The target is a DNA binding protein, or possibly one domain of it, from an unclassified Caudoviricetes phage. The binder, a nanobody (VHH), meets it at a site formed by two helical stretches, the loop between them and a more distant aspartate. All structures and outcomes described here are computed, not measured.

Target sequence: MAQKHTPTKAGNNLNQMRIMAGHTQQSLADAAGVSQKTISAIETGRIPFPTIQTAFSLAQALDCEPDDFMEFTFKKKPKTSTKLSSLKKKLSK

Starting nanobody, numbered sequentially along the chain: QVQLVESGGGSVQAGGSLRLSCAASGSTSGIMGYGWYRQAPGKQRELVAAINSAGETIYADFVKGRFTISRDNAKNTVYLQMNSLKPEDTAVYYCKAVKAPSENSTYLVKYWGQGTQVTVSS

This is the structural model for those sequences.
């Protein structure tokens, strides 16, 4: 029997965003191409941080950003302007 | 296409209660879930509560047990019971429905109602 874990901020965010999108764990798993057990493990804190690939798959299925599932503390800034700026600098030089 | 019509808004004194309803019509098969959002003047629209196809619910932190979302699938209707209302709850309340167009889509279709005004006076 797996050890009980405390949900992380990422797991709580995933739970909230999944329910906001109308998904069950199984229907989100199907849409994101991951197992239902993986979603359950993230939401309960058994997996405290999803892999980068899992985070992108979930973000695409939920129409949100992968950062919403990472345990980061960010100051509130316009996401679009910040990310676009960084990309333009990398691509132009 | 889904149309959403909210009702039940109005004016109430602080401490009072209101019950919002949102009736979905049109192509309602495939609706996965509903949400209630609110927007006060000059503020961003924010989640109040949501409910998925299995009846799992979430609430914004500011709700603190005062509101209850529920759905009646036979009537394609979602409700928000609002108790212990505060002046801070004054806003236009919007119903949202989320529909999966098919199993082969990673995108969701979102439908919004026109909103119903809730005004809470001290």
């Amino acid at each position: 029997m797996a050890q009980k874990h405390t949900p992380t901020k990422a797991g709580n965010n995933l739970n909230q965003m999944r329910i906001m999108a109308g998904h069950t764990q199984q229907s989100l798993a199907d849409a994101a191409g991951v197992s239902q057990k993986t979603i359950s493990a993230i939401e309960t804190g058994r997996i405290p941080f999803p892999t980068i690939q899992t985070a992108f798959s979930l973000a695409q299925a939920l129409d949100c950003e992968p950062d919403d599932f990472m345990e980061f503390t960010f100051k509130k800034k316009p996401k679009t302007s910040t990310k676009l700026s960084s990309l333009k600098k990398k691509l132009s030089k | 296409q889904v149309q959403l019509v909210e009702s039940g808004g109005g004016s109430v004194q602080a401490g009072g209660s209101l019950r919002l309803s949102c009736a979905a019509s049109g192509s309602t098969s495939g609706i996965m879930g509903y949400g209630w959002y609110r927007q006060a003047p000059g503020k961003q629209r924010e989640l109040v509560a949501a409910i998925n196809s299995a009846g799992e619910t979430i609430y914004a932190d500011f709700v603190k047990g005062r509101f209850t979302i529920s759905r009646d699938n036979a009537k394609n209707t979602v409700y928000l019971q609002m108790n212990s209302l505060k002046p801070e709850d004054t806003a236009v309340y919007y119903c949202k429905a989320v529909k999966a167009p098919s199993e082969n889509s990673t995108y969701l279709v979102k439908y919004w109602g026109q909103g119903t005004q809730v005004t809470v006076s001290s």

In the starting model, the nanobody's CDR2 covers a hydrophobic patch: Ile58 lies against target Gln16, Ile19 and Met20, while Ala50 and framework Leu47 also meet Met20. Binder Met32 (CDR1) and Asn52 (CDR2) rest on the target loop at Gly22 and His23, with Asn52 hydrogen-bonded to the His23 backbone. Val98 and Leu108 of CDR3 contact target Ala21. Salt bridges join binder Glu56 to target Arg18 and binder Lys110 to target Asp63. Mutations always refer to the nanobody.

## Variant 1

M32H+N52H+S53T+K110M is strongly disfavored by the calculation relative to the starting design, and yields no reliable model of the complex. Histidines replace both residues resting on target Gly22 and His23, and methionine lacks the charge that pairs with target Asp63. Either change could be costly, but their effects cannot be separated.

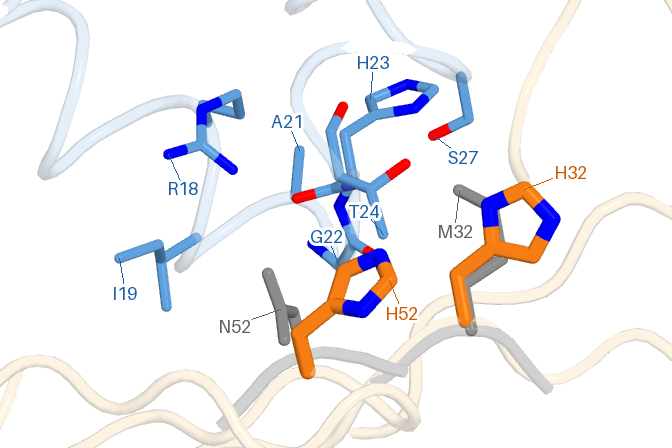
N52H and M32H overlaid on the earlier pose near target Gly22 and His23, with old side chains gray, new ones orange and target residues blue. Here and below, any dashes link polar atoms that lie close in one sampled model; a bond that most other predictions lack is treated as absent in the text.

## Variant 2

I58Y+T106D is predicted to be highly damaging, leaving the binder's placement uncertain. Tyrosine may be too bulky for the spot Ile58 occupies over target Gln16, Ile19 and Met20. The aspartate also adds a charge in CDR3, where Thr106 only grazes target Ala31, Gln60 and Ala61.

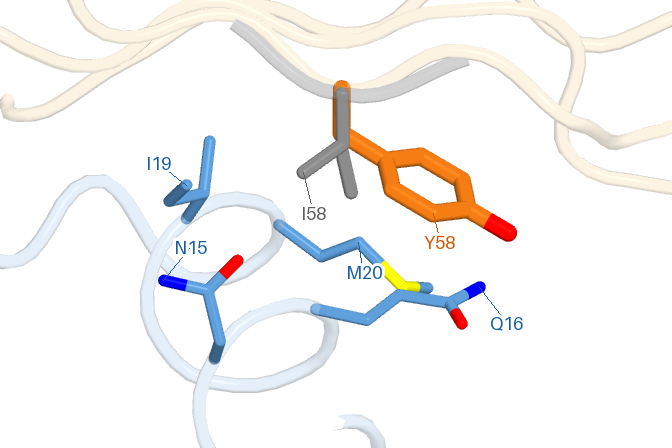
I58Y overlaid on the earlier pose beside target Gln16, Ile19 and Met20.

## Variant 3

The calculation heavily disfavors G33Q+S53D+I58M+K110N and finds no dependable pose. Glutamine introduces a side chain in CDR1 close to target Gly22, and flexible methionine replaces the branched Ile58. Removing Lys110 while adding Asp53 also makes the binder more negative, plausibly a drawback near target Asp63.

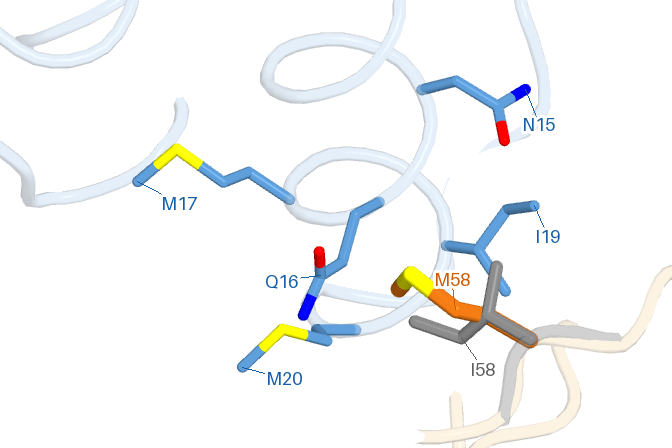
I58M overlaid on the earlier pose, facing target Gln16, Ile19 and Met20.

## Variant 4

For M32A+N52L+I58Y+V98T, the predicted damage is severe and the binding mode unresolved. Alanine has less reach toward target Gly22 and His23 than Met32, and leucine lacks the amide with which Asn52 can bond to the His23 backbone. With Tyr58 also present, little can be concluded about threonine beside target Ala21.

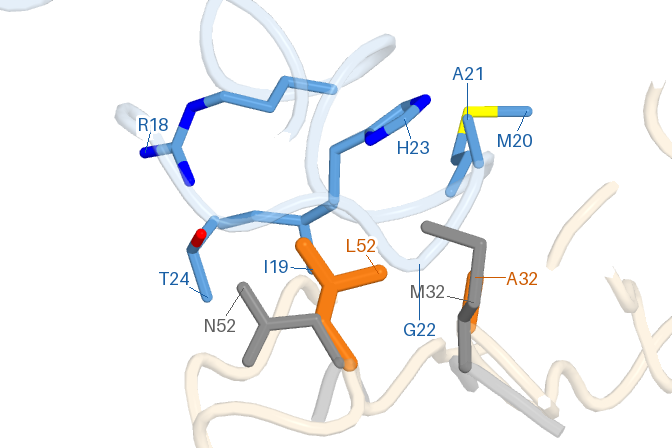
N52L and M32A overlaid on the earlier pose at target Gly22 and His23.

## Variant 5

E56W+V98Y is strongly disfavored, with no trustworthy complex to inspect. Tryptophan cannot reproduce the salt bridge from Glu56 to target Arg18, and tyrosine needs far more room than Val98 beside target Ala21. Lost charge pairing and crowding are both reasonable suspects.

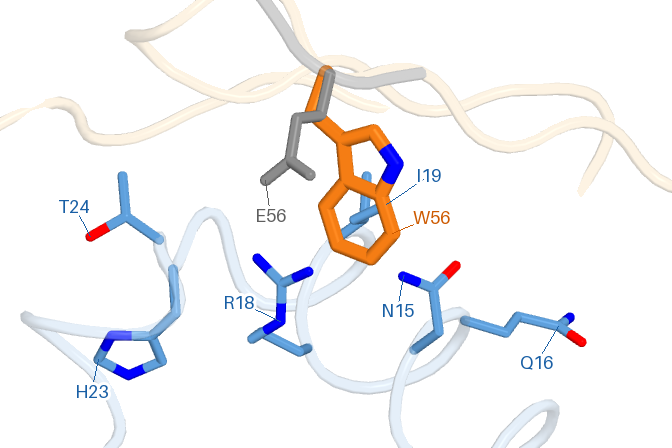
E56W overlaid on the earlier pose next to target Arg18 and Ile19.

## Variant 6

A54Q+I58F+V98M+L108M is predicted to do major damage, and its pose is unreliable. Methionines replace both CDR3 residues touching target Ala21, a ring replaces Ile58, and glutamine lengthens a residue that skims target Thr24. The main contacts stay hydrophobic, so shape may be the difficulty.

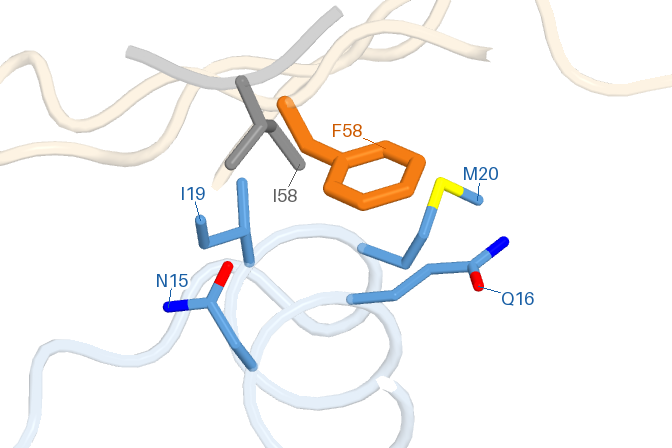
I58F with target Gln16, Ile19 and Met20.

## Variant 7

M32L+T57I+I58F+V98L is also heavily disfavored and gives no settled orientation. It reshapes the hydrophobic contacts with target Gly22, Ile19 and Ala21 together, while the Thr57 it replaces is only marginally near Ile19. No single mutation can be blamed, and the starting design remains the running best.

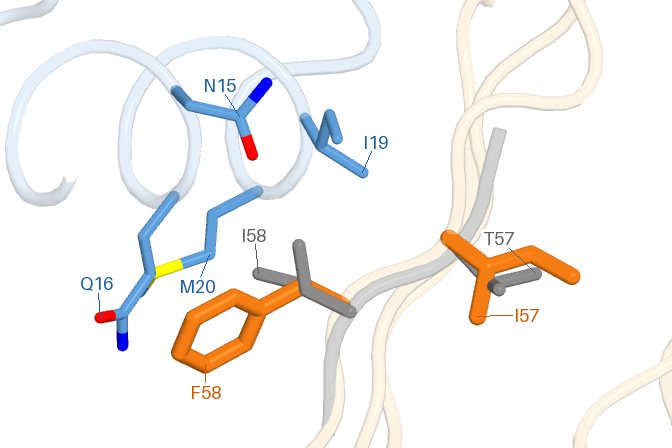
I58F and T57I overlaid on the earlier pose near target Gln16, Ile19 and Met20.

## Variant 8

T57I+V98T is favored by the calculation and becomes the running best. Thr98 preserves valine's shape and its contact with target Ala21, and adds a hydrogen bond to the Ala21 backbone. Binder Lys96 now bonds to the Met20 backbone, framework Tyr37 meets Met20, and Leu108 reaches His23.

Ile57, like the threonine before it, only brushes target Ile19. The hydroxyl at position 98 is therefore the likelier cause, since carbonyls near a helix end often lack partners, although it is not tested alone.

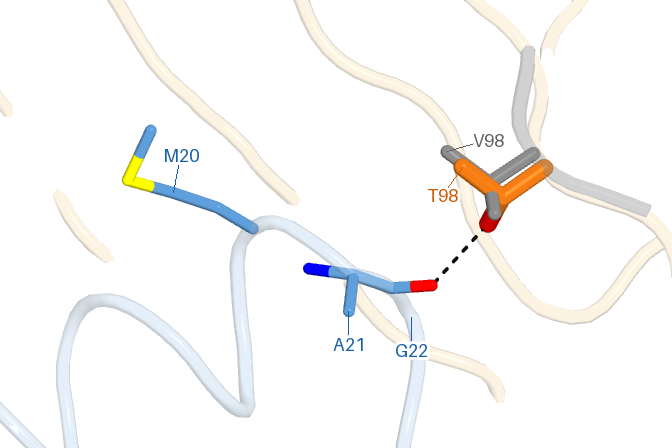
V98T beside target Met20, Ala21 and Gly22.

## Variant 9

Against the new running best, S53H+T106L is predicted to be damaging. His53 makes fuller contact with target Thr24 than serine does, but Leu106 loses threonine's faint contact with Ala31 and Ala61. The bond from binder Lys96 to Met20 and the contact of Leu108 with His23 also disappear, suggesting that the local gain comes with a poorer CDR3 fit.

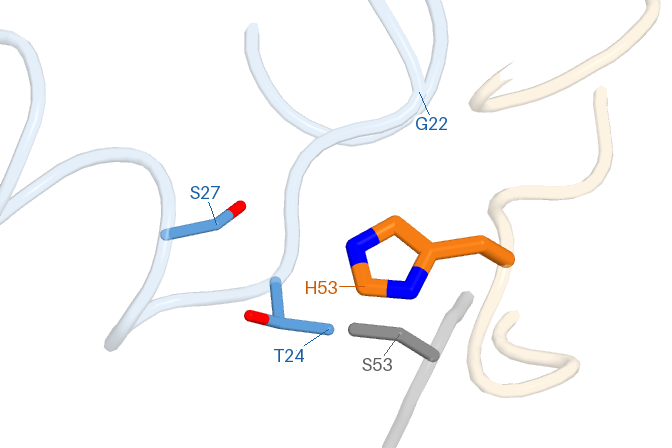
S53H near target Gly22, Thr24 and Ser27.

## Variant 10

The calculation disfavors I58F+V109E. Phe58 touches target Gln16 and Ile19 just as isoleucine does, and position 109 makes no lasting contact in either form. Binder Tyr37 and Lys96 lose hold of Met20, however, and Leu108 leaves His23. The larger ring may shift the binder, though an indirect effect of Glu109 is possible.

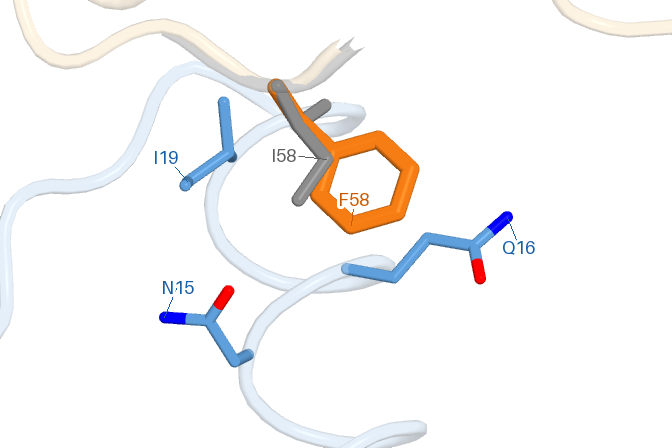
I58F by target Gln16 and Ile19, with the old binder overlaid on the new pose.

## Variant 11

I58T+P101V is predicted to be advantageous, and both mutations are carried forward. Thr58 retains the contacts with target Gln16 and Ile19 and adds a hydrogen bond to Gln16, which also gains a bond from the binder's Tyr59 backbone and a contact with Leu47. A small, partly polar side chain seems to suit this polar edge of the hydrophobic patch.

Position 101 stays clear of the target, although removing proline could alter CDR3. The gain comes despite the loss of the Thr98 hydrogen bond and Leu108 contact with target Ala21, and of the Lys110 salt bridge to Asp63.

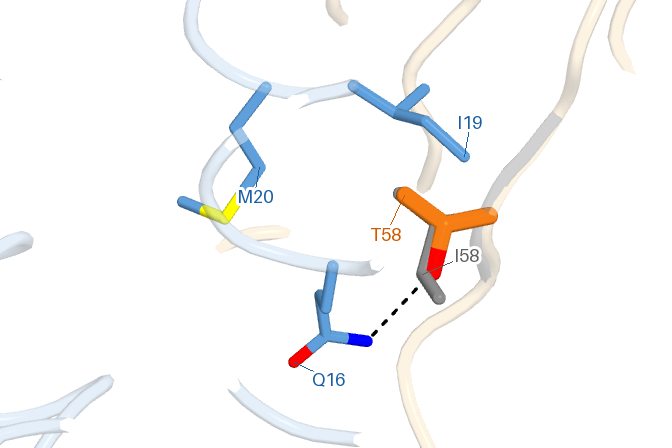
I58T at target Gln16, Ile19 and Met20, with the old binder overlaid on the new pose.

## Variant 12

M32R+S53I+T58P+S102G is sharply disfavored, and the binder cannot be placed with confidence. Proline removes the hydroxyl that bonds to target Gln16 and may distort the CDR2 strand. Arginine also brings bulk and charge to the Met32 site at Gly22 and His23. The other mutations affect residues with little or no target contact.

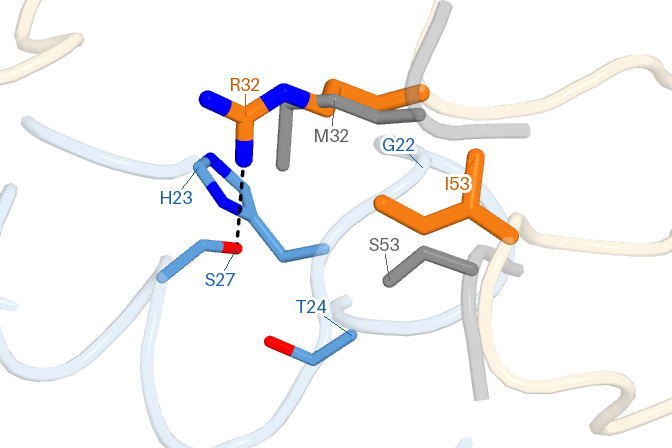
M32R and S53I beside target Gly22, His23 and Thr24.

## Variant 13

The calculation favors A50G+A54V+A100R+Y107R, which becomes the running best. Gly50 has only slight contact with target Ile19 and Met20, where alanine sat against them, while Val54 turns a glancing approach to Thr24 into a firm contact. Arg100 just reaches Ser27, and Arg107 makes no stable contact.

Binder Thr58 now meets Met20, Thr98 regains its bond to the Ala21 backbone, and Thr106 contacts Asp30. The Lys110 salt bridge is also present in this design. Removing the methyl at position 50 may let the helix settle closer, but no mutation can be credited individually.

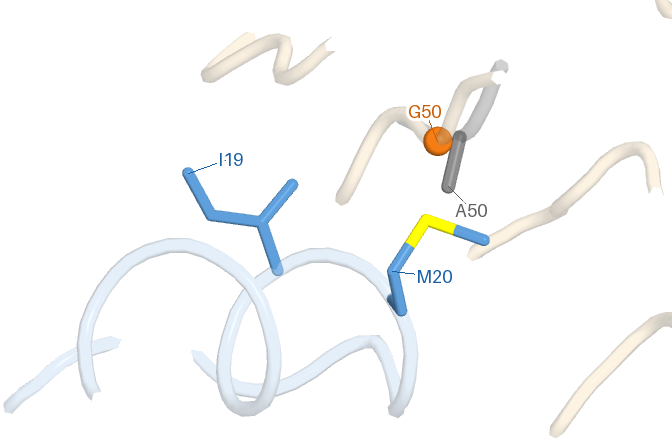
A50G opposite target Ile19 and Met20.

## Variant 14

G50S+I51F is predicted to be very damaging and produces no credible pose. Both original residues lie at the fringe of target Ile19. Serine puts a hydroxyl by a hydrophobic surface, while phenylalanine, at a position that usually faces the nanobody's core, may disturb CDR2 from within.

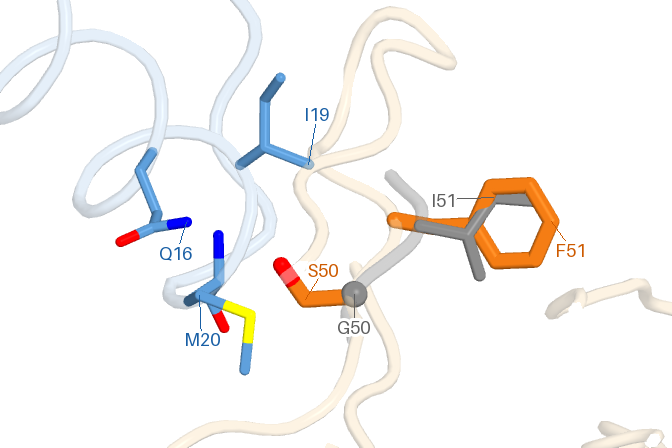
I51F and G50S overlaid on the earlier pose near target Ile19 and Met20.

## Variant 15

N52L+K110F is strongly disfavored by the calculation. Leu52 spreads over target Ile19, Gly22, His23 and Thr24 but loses the hydrogen bond to the His23 backbone. Phe110 gives up the salt bridge to Asp63 and merely skims Ala21. Binder Thr58 also loses its bond to Gln16, and Thr98 trades its Ala21 interactions for contact with Gly22. Broader hydrophobic contact apparently does not make up for the lost polar pairing.

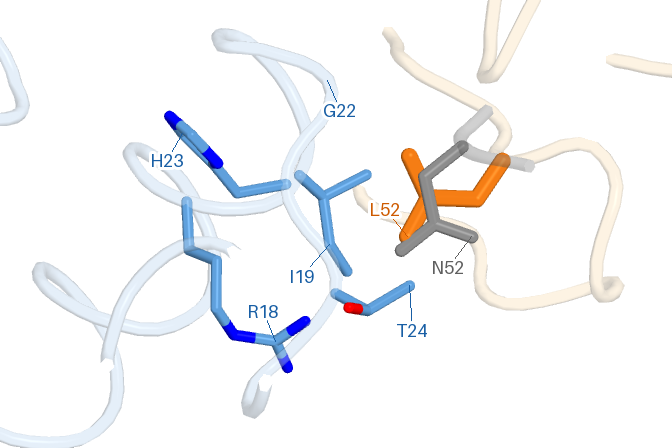
N52L against target Ile19, Gly22, His23 and Thr24.

## Variant 16

G50V+Y59A is predicted to be damaging. Val50 contacts target Ile19 and Met20 more fully than glycine, and Leu108 gains Gly22, but binder Tyr37, Leu47 and Asn52 lose contact with Met20, Gln16 and Gly22, respectively. Valine may prop the surfaces apart. Ala59 also loses the backbone bond to Gln16, so the tyrosine ring may help hold that strand in position.

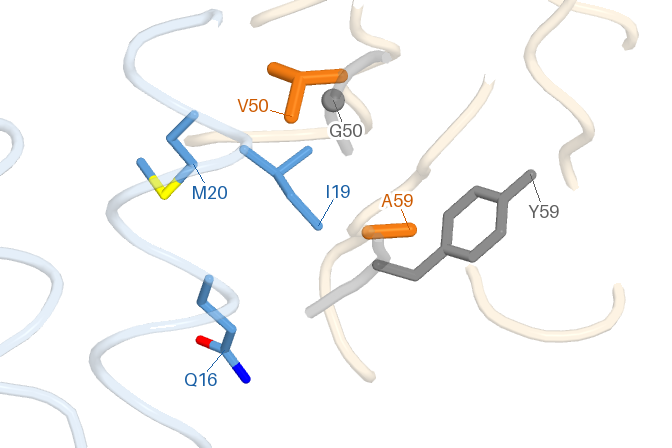
G50V and Y59A with target Gln16, Ile19 and Met20.

## Variant 17

With G50H+V54L+E56D+I57T, the design is heavily disfavored and its pose is indeterminate. Histidine is probably too large for the space beside target Ile19 and Met20. Aspartate keeps the charge of Glu56 but has less reach toward Arg18. The mutations at positions 54 and 57, near target Thr24 and Ile19, may also contribute.

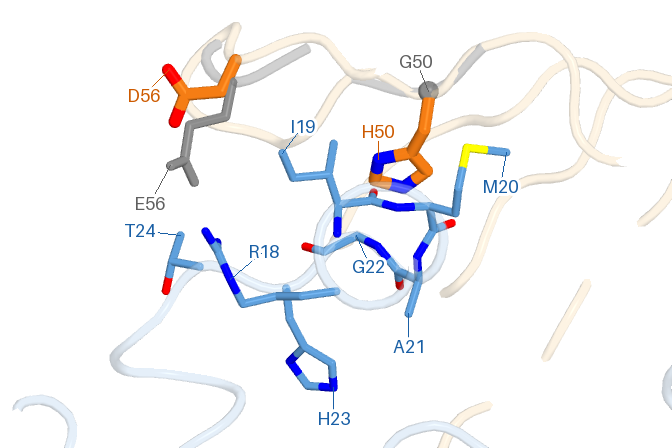
G50H and E56D overlaid on the earlier pose near target Arg18, Ile19 and Met20.

## Variant 18

Severe damage is predicted for N52Y+T58I, which has no well-defined binding mode. Both mutations replace compact hydrogen-bonding residues, the partners of the target's His23 backbone and Gln16. Since earlier designs accommodate Ile58, the tyrosine crowding the target loop is the stronger suspect for the lost pose.

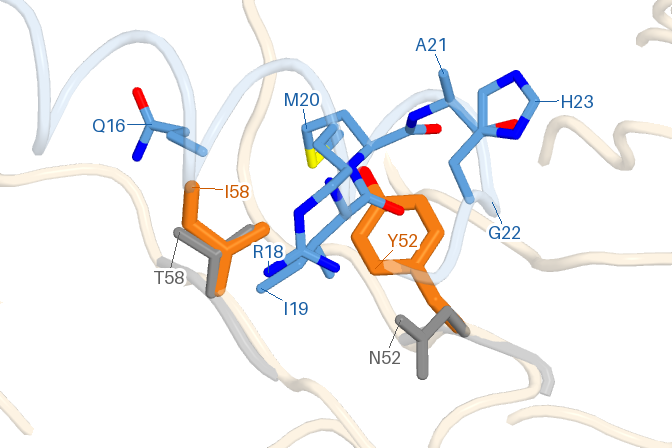
N52Y and T58I overlaid on the earlier pose by target Gln16, Ile19 and His23.

## Variant 19

E56Y+K110V is strongly disfavored and gives no convincing model of the complex. It removes the charged partners of both target Arg18 and Asp63. The result suggests that these salt bridges help locate the binder, without showing which matters more.

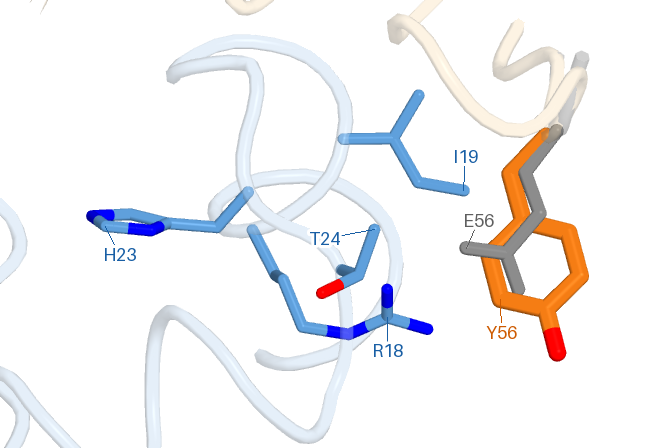
E56Y overlaid on the earlier pose beside target Arg18 and Ile19.

## The final design

The best design overall is variant 13, carrying A50G+A54V+T57I+I58T+V98T+A100R+P101V+Y107R. The calculation strongly favors it over the start and models its interface with confidence.

Final sequence: QVQLVESGGGSVQAGGSLRLSCAASGSTSGIMGYGWYRQAPGKQRELVAGINSVGEITYADFVKGRFTISRDNAKNTVYLQMNSLKPEDTAVYYCKATKRVSENSTRLVKYWGQGTQVTVSS

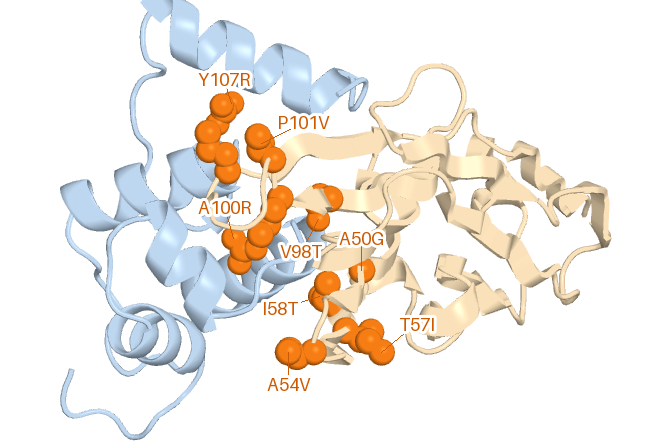
The whole final complex, with the target pale blue, the binder pale orange and side chains that differ from the start as orange spheres.

## What the target asks of a binder

The predictions favor a close fit around target Ile19 and Met20, bordered by hydrogen bonds. Binder Tyr37 and Leu47 supply hydrophobic contact with Met20, and glycine at position 50 appears to leave useful room. Threonine at position 58 touches this patch while bonding to Gln16, assisted by the Tyr59 backbone.

Along the helix end and the following loop, the favored partners are polar: binder Lys96, Thr98 and Asn52 bond to the backbones of target Met20, Ala21 and His23, respectively. Binder Met32, Leu108 and Val54 add nonpolar contact with Gly22, His23 and Thr24, and Thr106 rests against Asp30 and Ala31. Charge is matched by glutamate at position 56 for target Arg18 and lysine at position 110 for Asp63.

The predictions argue against aromatic residues at binder positions 52, 56, 58 and 98, against filling the space at position 50, and against trading hydrogen bonds or salt bridges for hydrophobic bulk. Because every variant combines mutations, these preferences are inferred from patterns, and the evidence is weakest for positions 57, 100, 101 and 107, which have little or no contact with the target.